# Fitting a minibinder to an SDR family oxidoreductase

The surface this binder covers is a largely hydrophobic stretch of strand with a helix on either side. It belongs to an SDR family NAD(P)-dependent oxidoreductase from Pseudomonadota, and the sequence used may be just one domain of that protein.

Target: MMKRIALVTGGMGGLGEAISIKLHDAGHTVVVTHSPGNATAQDWLAAMAASGREMRAYEVDVSDYDACQACAAQILADVG

Starting binder: QNLAKYPRNLIPAFASEAGNAIAFTVEARTKKGPVYVSVIVRTDDDDDEEEVEAIIEEAVKDFQQ

The 65-residue minibinder pairs its second strand with the target's strand at Ile5, Leu7 and Thr9. Its first helix lies against the target helix spanning Tyr65 to Leu76, while its strands and second helix cover the target's Leu15, Ile19, Lys22 and Leu23.

All structures and shifts in binding here are computed, and none has been checked by measurement. Changes always refer to binder residues, and each design is compared with the reference, the best design so far, which begins as the starting binder.

Design 1. Problem: What's the likely effect of Ile56Tyr + Glu58Arg? Solution: Likely a loss in binding. Both sit in the second helix. Tyr56 rests on the target's Ile19, which isoleucine only grazed, but Arg58 nearly loses glutamate's contact with the target's Lys22. Charge repulsion may contribute, as may lost packing by the binder's Val26 and Val35.

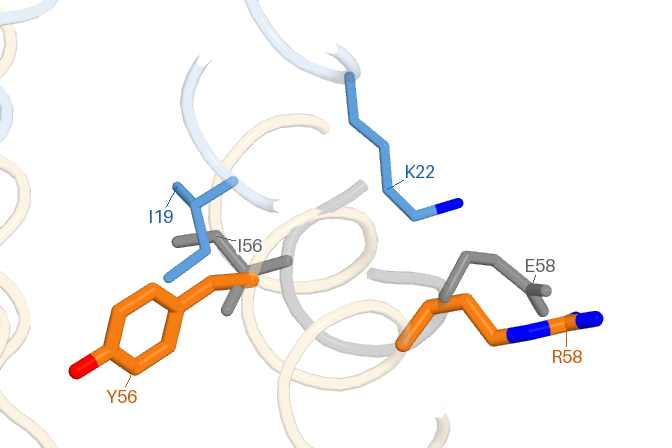
Ile56Tyr + Glu58Arg near the target's Ile19 and Lys22, with old side chains gray, new ones orange and target residues blue. Dashes in these pictures mark polar contacts in a single prediction; the text follows the consensus of the predictions, so the two can differ.

Design 2. Problem: Does Phe14Leu + Phe63Leu belong under stronger binder, weaker binder or no change? Solution: Weaker binder, as predicted. In the first helix, Leu14 keeps the target's Leu7 and Ala72 but misses Ile5, Ile75 and Leu76, which the ring reached. Leu63, in the second helix, still meets the target's Gly14 and Leu15. Either smaller side chain could be responsible.

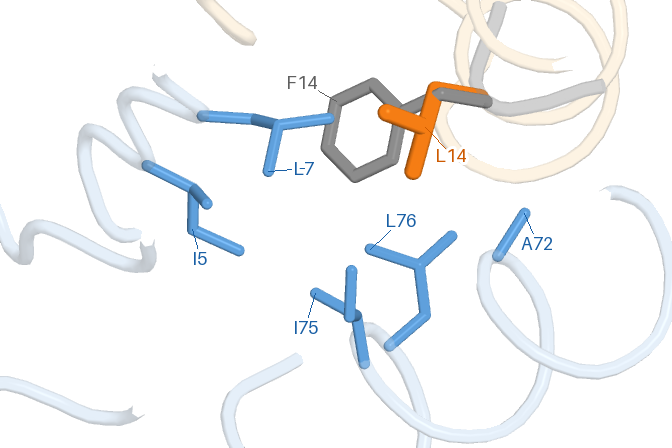
Phe14Leu with the target's Ile5, Leu7, Ala72, Ile75 and Leu76.

Design 3. Problem: Does Ala18Gly + Val39Gln leave binding unchanged? Solution: No, predicted binding falls sharply. On the second strand, Val39 sat against the target's Ile19, whereas glutamine only brushes the hydrophobic residues there, probably a poor home for an amide. Gly18 gives up a faint touch on the target's Leu76 and may also loosen the first helix.

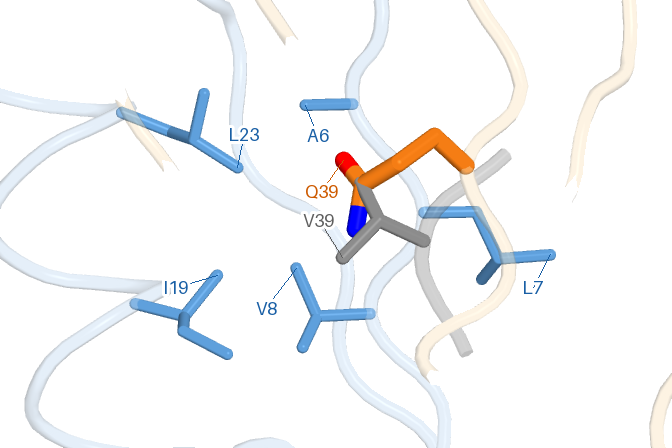
Val39Gln with the target's Leu7, Val8, Ile19 and Leu23.

Design 4. Problem: Is the Asn9Pro + Glu51Leu version a better binder than the reference? Solution: No, they're predicted to be on par. Pro9, in the first helix, keeps the target's Tyr65 and Cys68 but loses the hydrogen bond to its Val62 backbone. Leu51, in the second, drops a salt bridge to the target's Arg4, although the binder's Asp45 forms one instead, which may compensate.

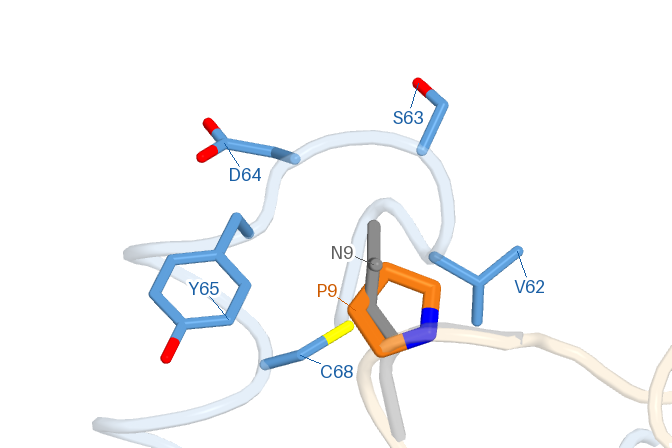
Asn9Pro with the target's Val62, Tyr65 and Cys68.

Design 5. Problem: What is Glu17Thr + Val41Met likely to do? Solution: Likely weaken binding. Thr17, in the first helix, retains glutamate's contacts with the target's Ala72, Ala73 and Leu76. On the second strand, Met41 leaves the target's Ala6 for Arg4, so the longer chain may fit poorly. The binder's Phe14 also loses some packing, and the cause stays uncertain.

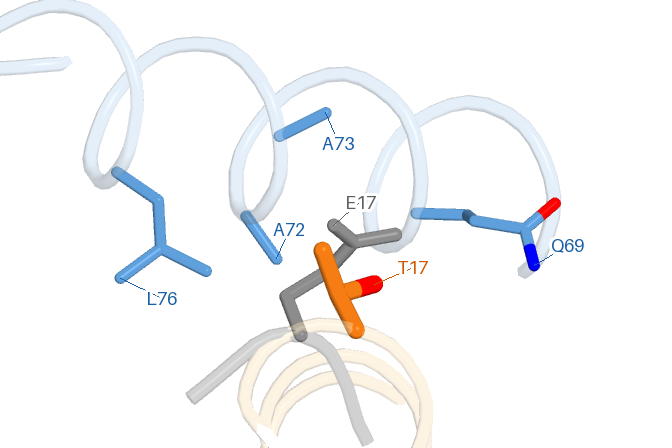
Glu17Thr with the target's Ala72, Ala73 and Leu76.

Design 6. Problem: Stronger, weaker or no change: where does Leu10Asp + Val41Ser go? Solution: Weaker, in the prediction. Leu10, in the first helix, nestled among the target's Leu7, Thr33, Cys68 and Cys71, while aspartate meets only Val62. Ser41 keeps just a trace of valine's contact with the target's Ala6. Both changes trade hydrophobic packing for polar groups, a plausible cost.

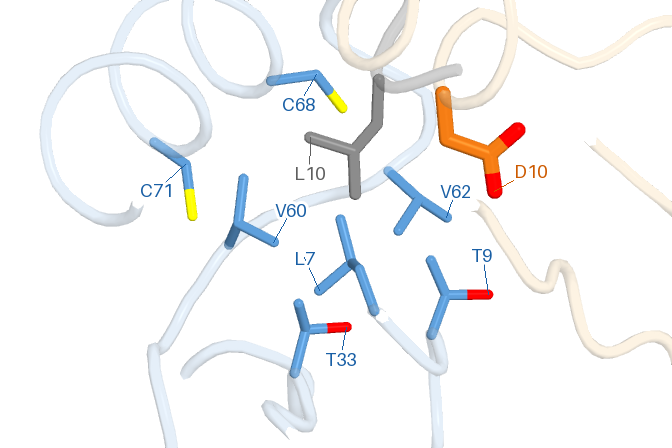
Leu10Asp with the target's Leu7, Thr33, Val62, Cys68 and Cys71.

Design 7. Problem: Does binding stay the same with Ser38Met + Glu58Trp? Solution: Yes, it is predicted to hold about steady. On the second strand, position 38 hydrogen bonds to the target's Thr9 through its backbone, which methionine does as well as serine. Trp58 leans on the target's Lys22 as glutamate did, suggesting that a negative charge is optional here.

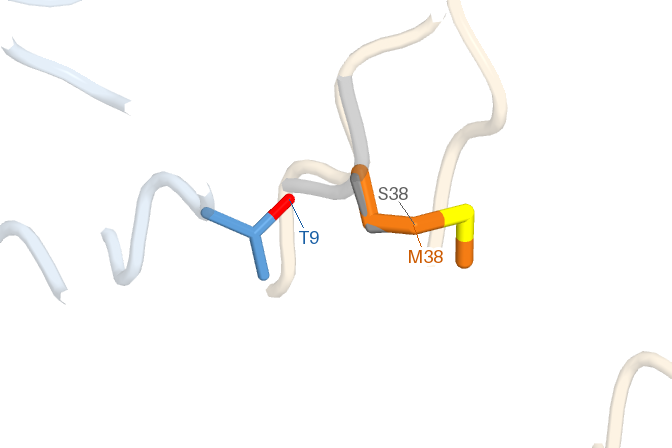
Ser38Met with the target's Thr9.

Design 8. Problem: Would Glu17Met + Val39Asp bind better than the reference? Solution: No, it is predicted to be a far poorer binder. Asp39 loses valine's hold on the target's Ile19, and the binder shifts position. Met17 gains the target's Leu7 and Ile75 while leaving Ala73. As in design 3, a polar residue at 39 is the likeliest explanation, though neither design isolates it.

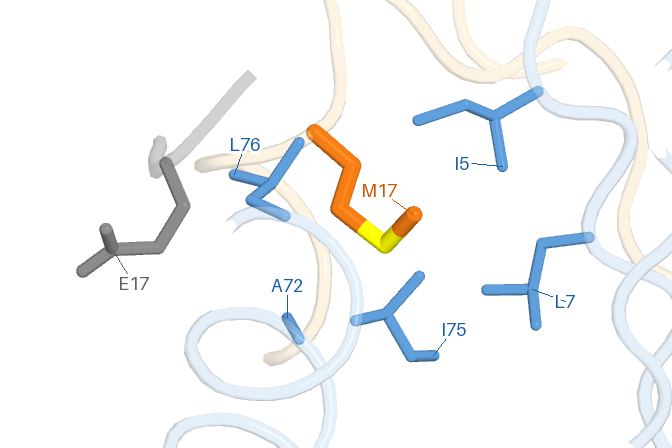
Glu17Met with the target's Leu7, Ala72, Ile75 and Leu76, the old binder laid onto the new pose.

Design 9. Problem: What's the likely effect of Asn9Trp + Glu17Phe? Solution: Likely no real change. Trp9 exchanges the hydrogen bond to the target's Val62 for packing along Ser63 to Tyr65. Phe17 leaves the target's Ala73 and Leu76 for Ile5, Leu7 and Ile75. The binder's Leu10 meanwhile loses the target's Leu7 and Cys68, so gains and losses may cancel.

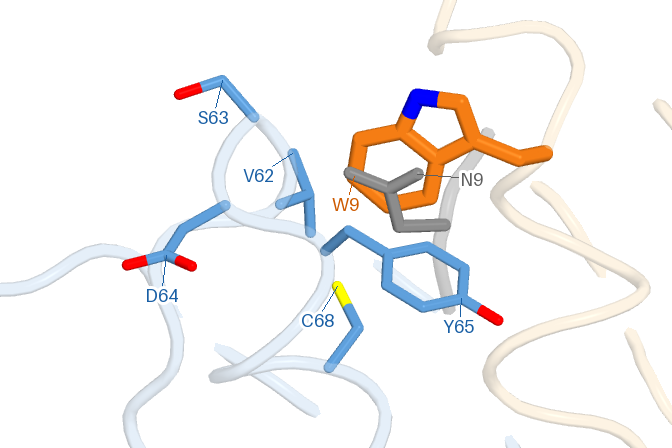
Asn9Trp with the target's Val62, Ser63, Asp64, Tyr65 and Cys68.

Design 10. Problem: Which bin suits Val37Thr + Arg42Val: stronger, weaker or no change? Solution: No change is predicted. Both lie on the second strand. Thr37 gives up packing on the target's Gly16 and Ile19 but hydrogen bonds to Thr9. Val42 loses the target's Met2 and Lys3 yet keeps the backbone pairing with Ile5, perhaps the more important interaction.

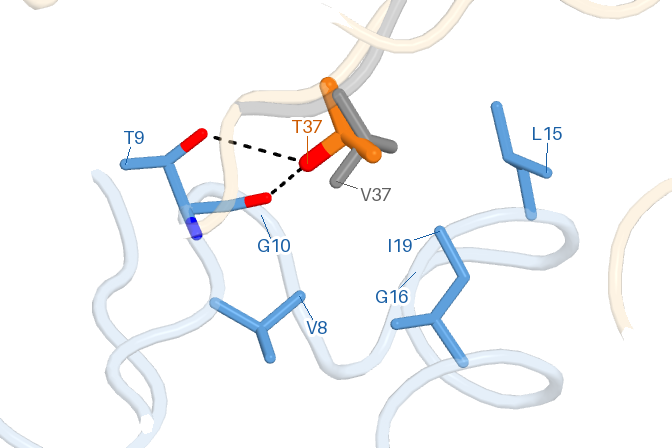
Val37Thr with the target's Thr9, Leu15, Gly16 and Ile19.

Design 11. Problem: Does Phe14His + Ala18Ile leave binding unchanged? Solution: Yes, essentially unchanged in the model. His14 leaves phenylalanine's hydrophobic patch for the target's Tyr65, Cys68 and Gln69, hydrogen bonding to the Tyr65 backbone. Ile18 lightly touches much of the vacated patch, where alanine only grazed the target's Leu76. These new contacts may offset the loss.

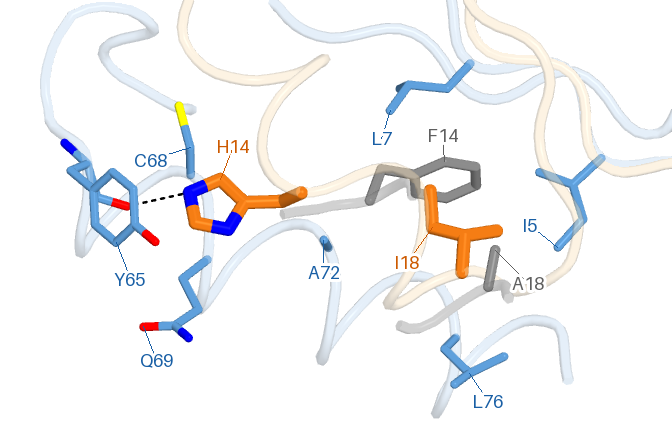
Phe14His + Ala18Ile with the target's Leu7, Tyr65, Cys68, Gln69 and Leu76.

Design 12. Problem: Does Asn9Asp + Ala18Leu improve on the reference? Solution: No, their predicted binding is comparable. Asp9 loses the hydrogen bond to the target's Val62 and only skims Tyr65. Leu18 turns a faint touch on the target's Leu76 into proper packing, which may balance the weaker contact earlier in the helix.

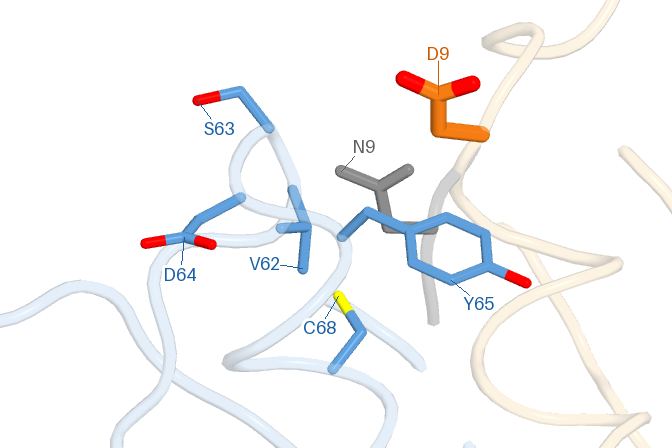
Asn9Asp with the target's Val62, Tyr65 and Cys68.

Design 13. Problem: What should we expect from Pro7Arg + Glu17Arg? Solution: Likely a gain in binding. Arg17 keeps the target's Ala72, Ala73 and Leu76 and adds a hydrogen bond to Gln69, as suits a long chain with a polar tip. Arg7 loses proline's contact with the target's Thr9, but the binder's Tyr6 takes it up, and its Lys5 meets the target's Val62 and Ser63. Either change could drive the gain. Both carry forward into the new reference.

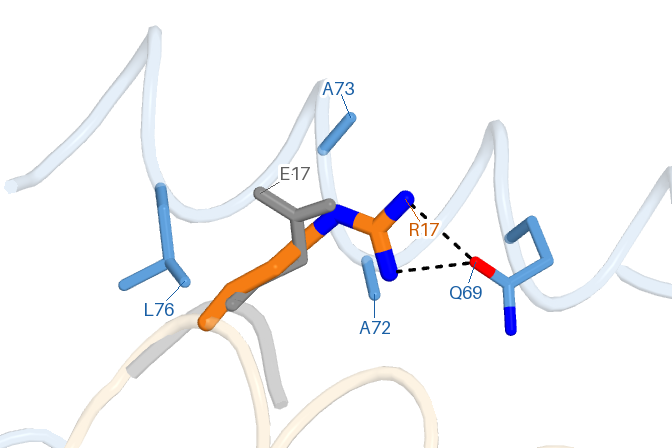
Glu17Arg with the target's Gln69, Ala72, Ala73 and Leu76.

Design 14. Problem: Does Asn9Tyr + Ala13Trp count as stronger, weaker or no change? Solution: Weaker, by prediction. Tyr9 gains the target's Ser63 but loses the hydrogen bond to Val62, and Trp13 extends alanine's contact from the target's Gln69 to Ala72. The binder's Lys5 and Tyr6 both lose packing, so the paired rings may displace the start of the first helix.

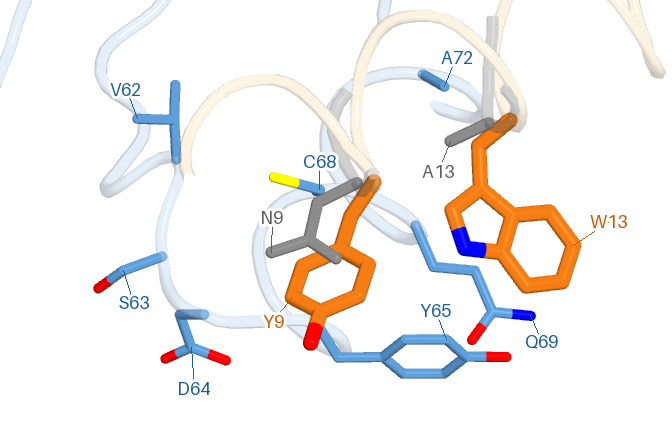
Asn9Tyr + Ala13Trp with the target's Val62, Ser63, Tyr65, Gln69 and Ala72.

Design 15. Problem: Does Val37Thr + Arg42Val, now made on the new reference, leave binding unchanged? Solution: Yes, little difference is predicted. Thr37 keeps only the target's Leu15, this time without hydrogen bonds to Thr9, so those seem not to explain the earlier tie. Val42 again loses the target's Met2 and Lys3 while preserving the pairing with Ile5.

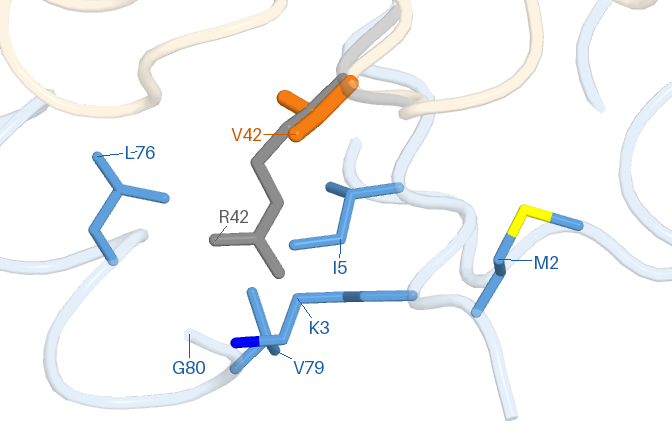
Arg42Val with the target's Met2, Lys3 and Ile5.

Design 16. Problem: Is Phe14Val + Asp44Phe the better binder? Solution: No, it is predicted to match the reference. Val14 keeps the target's Leu7 and gains Ala72, but loses Ile5, Ile75 and Leu76. Phe44, in a loop, touches the target's Met2 as aspartate did. The contacts don't explain why this is tolerated when design 2, with leucine at 14, is not.

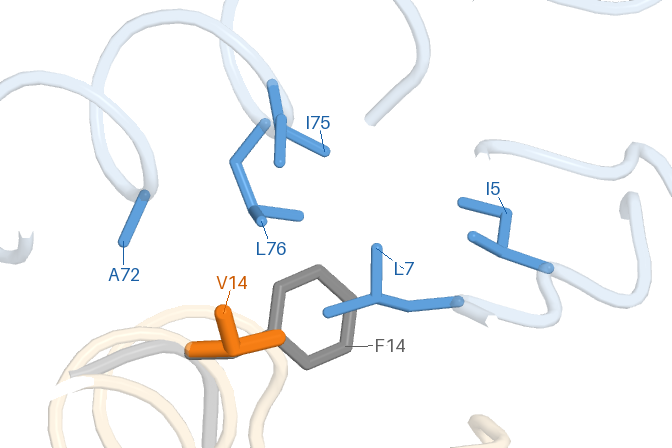
Phe14Val with the target's Ile5, Leu7, Ala72, Ile75 and Leu76.

Design 17. Problem: What's the likely effect of Val39Ile + Glu51Ile? Solution: Likely no real change. Ile39 keeps the target's Ile19 and adds Val8, consistent with this site accepting branched hydrophobic side chains. Glu51 is only glancing off the target's Arg4 in this reference, so isoleucine, with no lasting contact, probably sacrifices little.

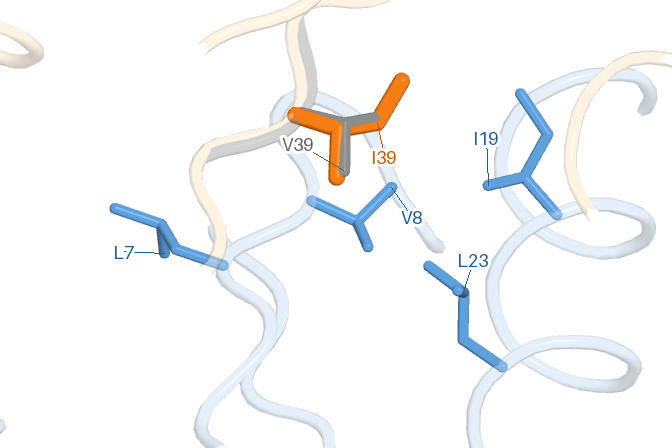
Val39Ile with the target's Val8 and Ile19.

Design 18. Problem: Stronger, weaker or no change: how does Asn9Gln + Arg17Ala sort? Solution: A weaker binder is predicted. Gln9 stays on the target's Tyr65 and Cys68 without the hydrogen bond to Val62. Ala17 loses the target's Gln69, Ala72 and Ala73 and scarcely reaches Leu76. Since other designs shed the position 9 bond without penalty, losing arginine is the likelier cause.

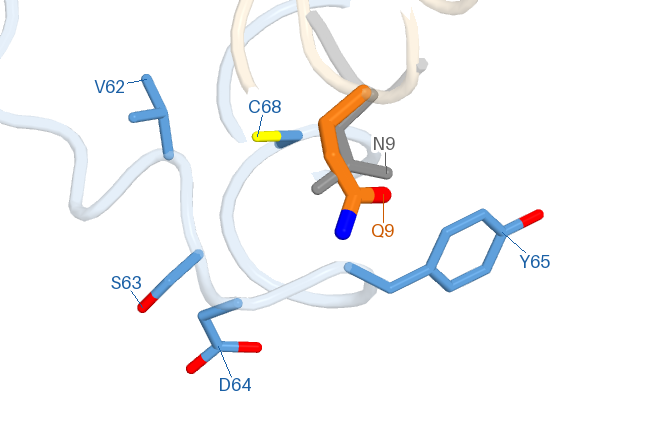
Asn9Gln with the target's Val62, Tyr65 and Cys68.

Design 19. Problem: Does Tyr6Leu + Leu10Phe leave binding unchanged? Solution: No, predicted binding goes up. Leu6 keeps tyrosine's contacts with the target's Thr9 and Val62. Leu10 touched the target's Val62 and Cys68 in this reference, whereas Phe10 reaches Leu7, Thr33, Val60, Cys68, Cys71 and Ala72, apparently filling the pocket better. The binder's Gln1 also gains hydrogen bonds to the target's Val60 and Val62 backbone. The credit can't be divided, and both changes are kept.

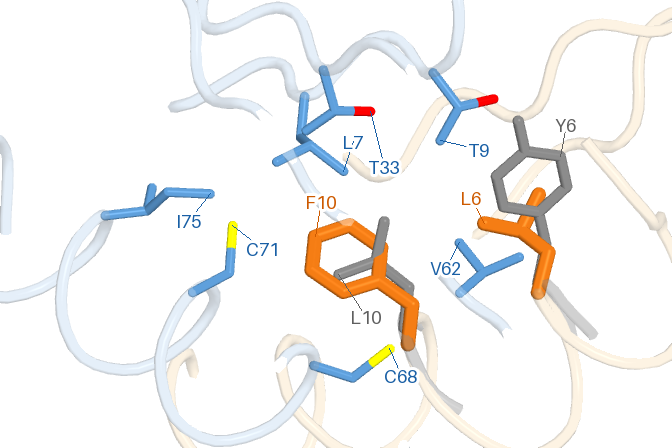
Tyr6Leu + Leu10Phe with the target's Leu7, Thr9, Thr33, Val62, Cys68 and Cys71.

Design 19 is the best overall. It carries Tyr6Leu + Pro7Arg + Leu10Phe + Glu17Arg, has a confidently modelled interface and is predicted to bind far better than the starting binder.

Final binder: QNLAKLRRNFIPAFASRAGNAIAFTVEARTKKGPVYVSVIVRTDDDDDEEEVEAIIEEAVKDFQQ

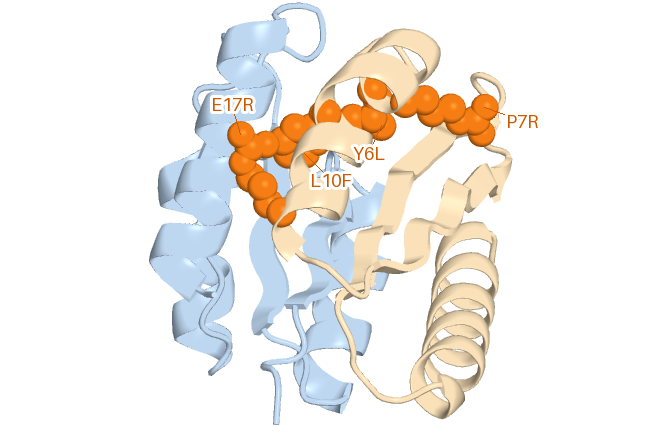
The whole final complex, with the target pale blue, the binder pale orange and side chains that differ from the start as orange spheres.

So what does this target want? Because changes come in pairs, preferences at single positions remain inferences. On the binder's first helix, the predictions favor a large hydrophobic residue such as phenylalanine at 10, between the target's Leu7 and Cys71, and arginine at 17, lying along the target's helix and bonding to Gln69. Leucine suits position 6. Positions 9 and 14 contribute contacts but accept several side chains, depending on the accompanying change.

On the second strand, the predictions favor preserving the backbone pairing at 38, 40 and 42, with valine or isoleucine at 39 against the target's Ile19 and valine at 41 against its Ala6. The binder's second helix completes the interface, with Asp62 forming a salt bridge to the target's Lys22 and Phe63 covering its Leu15.

Above all, the predictions argue against polar or charged residues at binder position 39, found in both of the steepest losses. They also disfavor aspartate at 10, alanine at 17, serine or methionine at 41, bulky rings at 9 and 13 together, and possibly a positive charge at 58, beside the target's Lys22.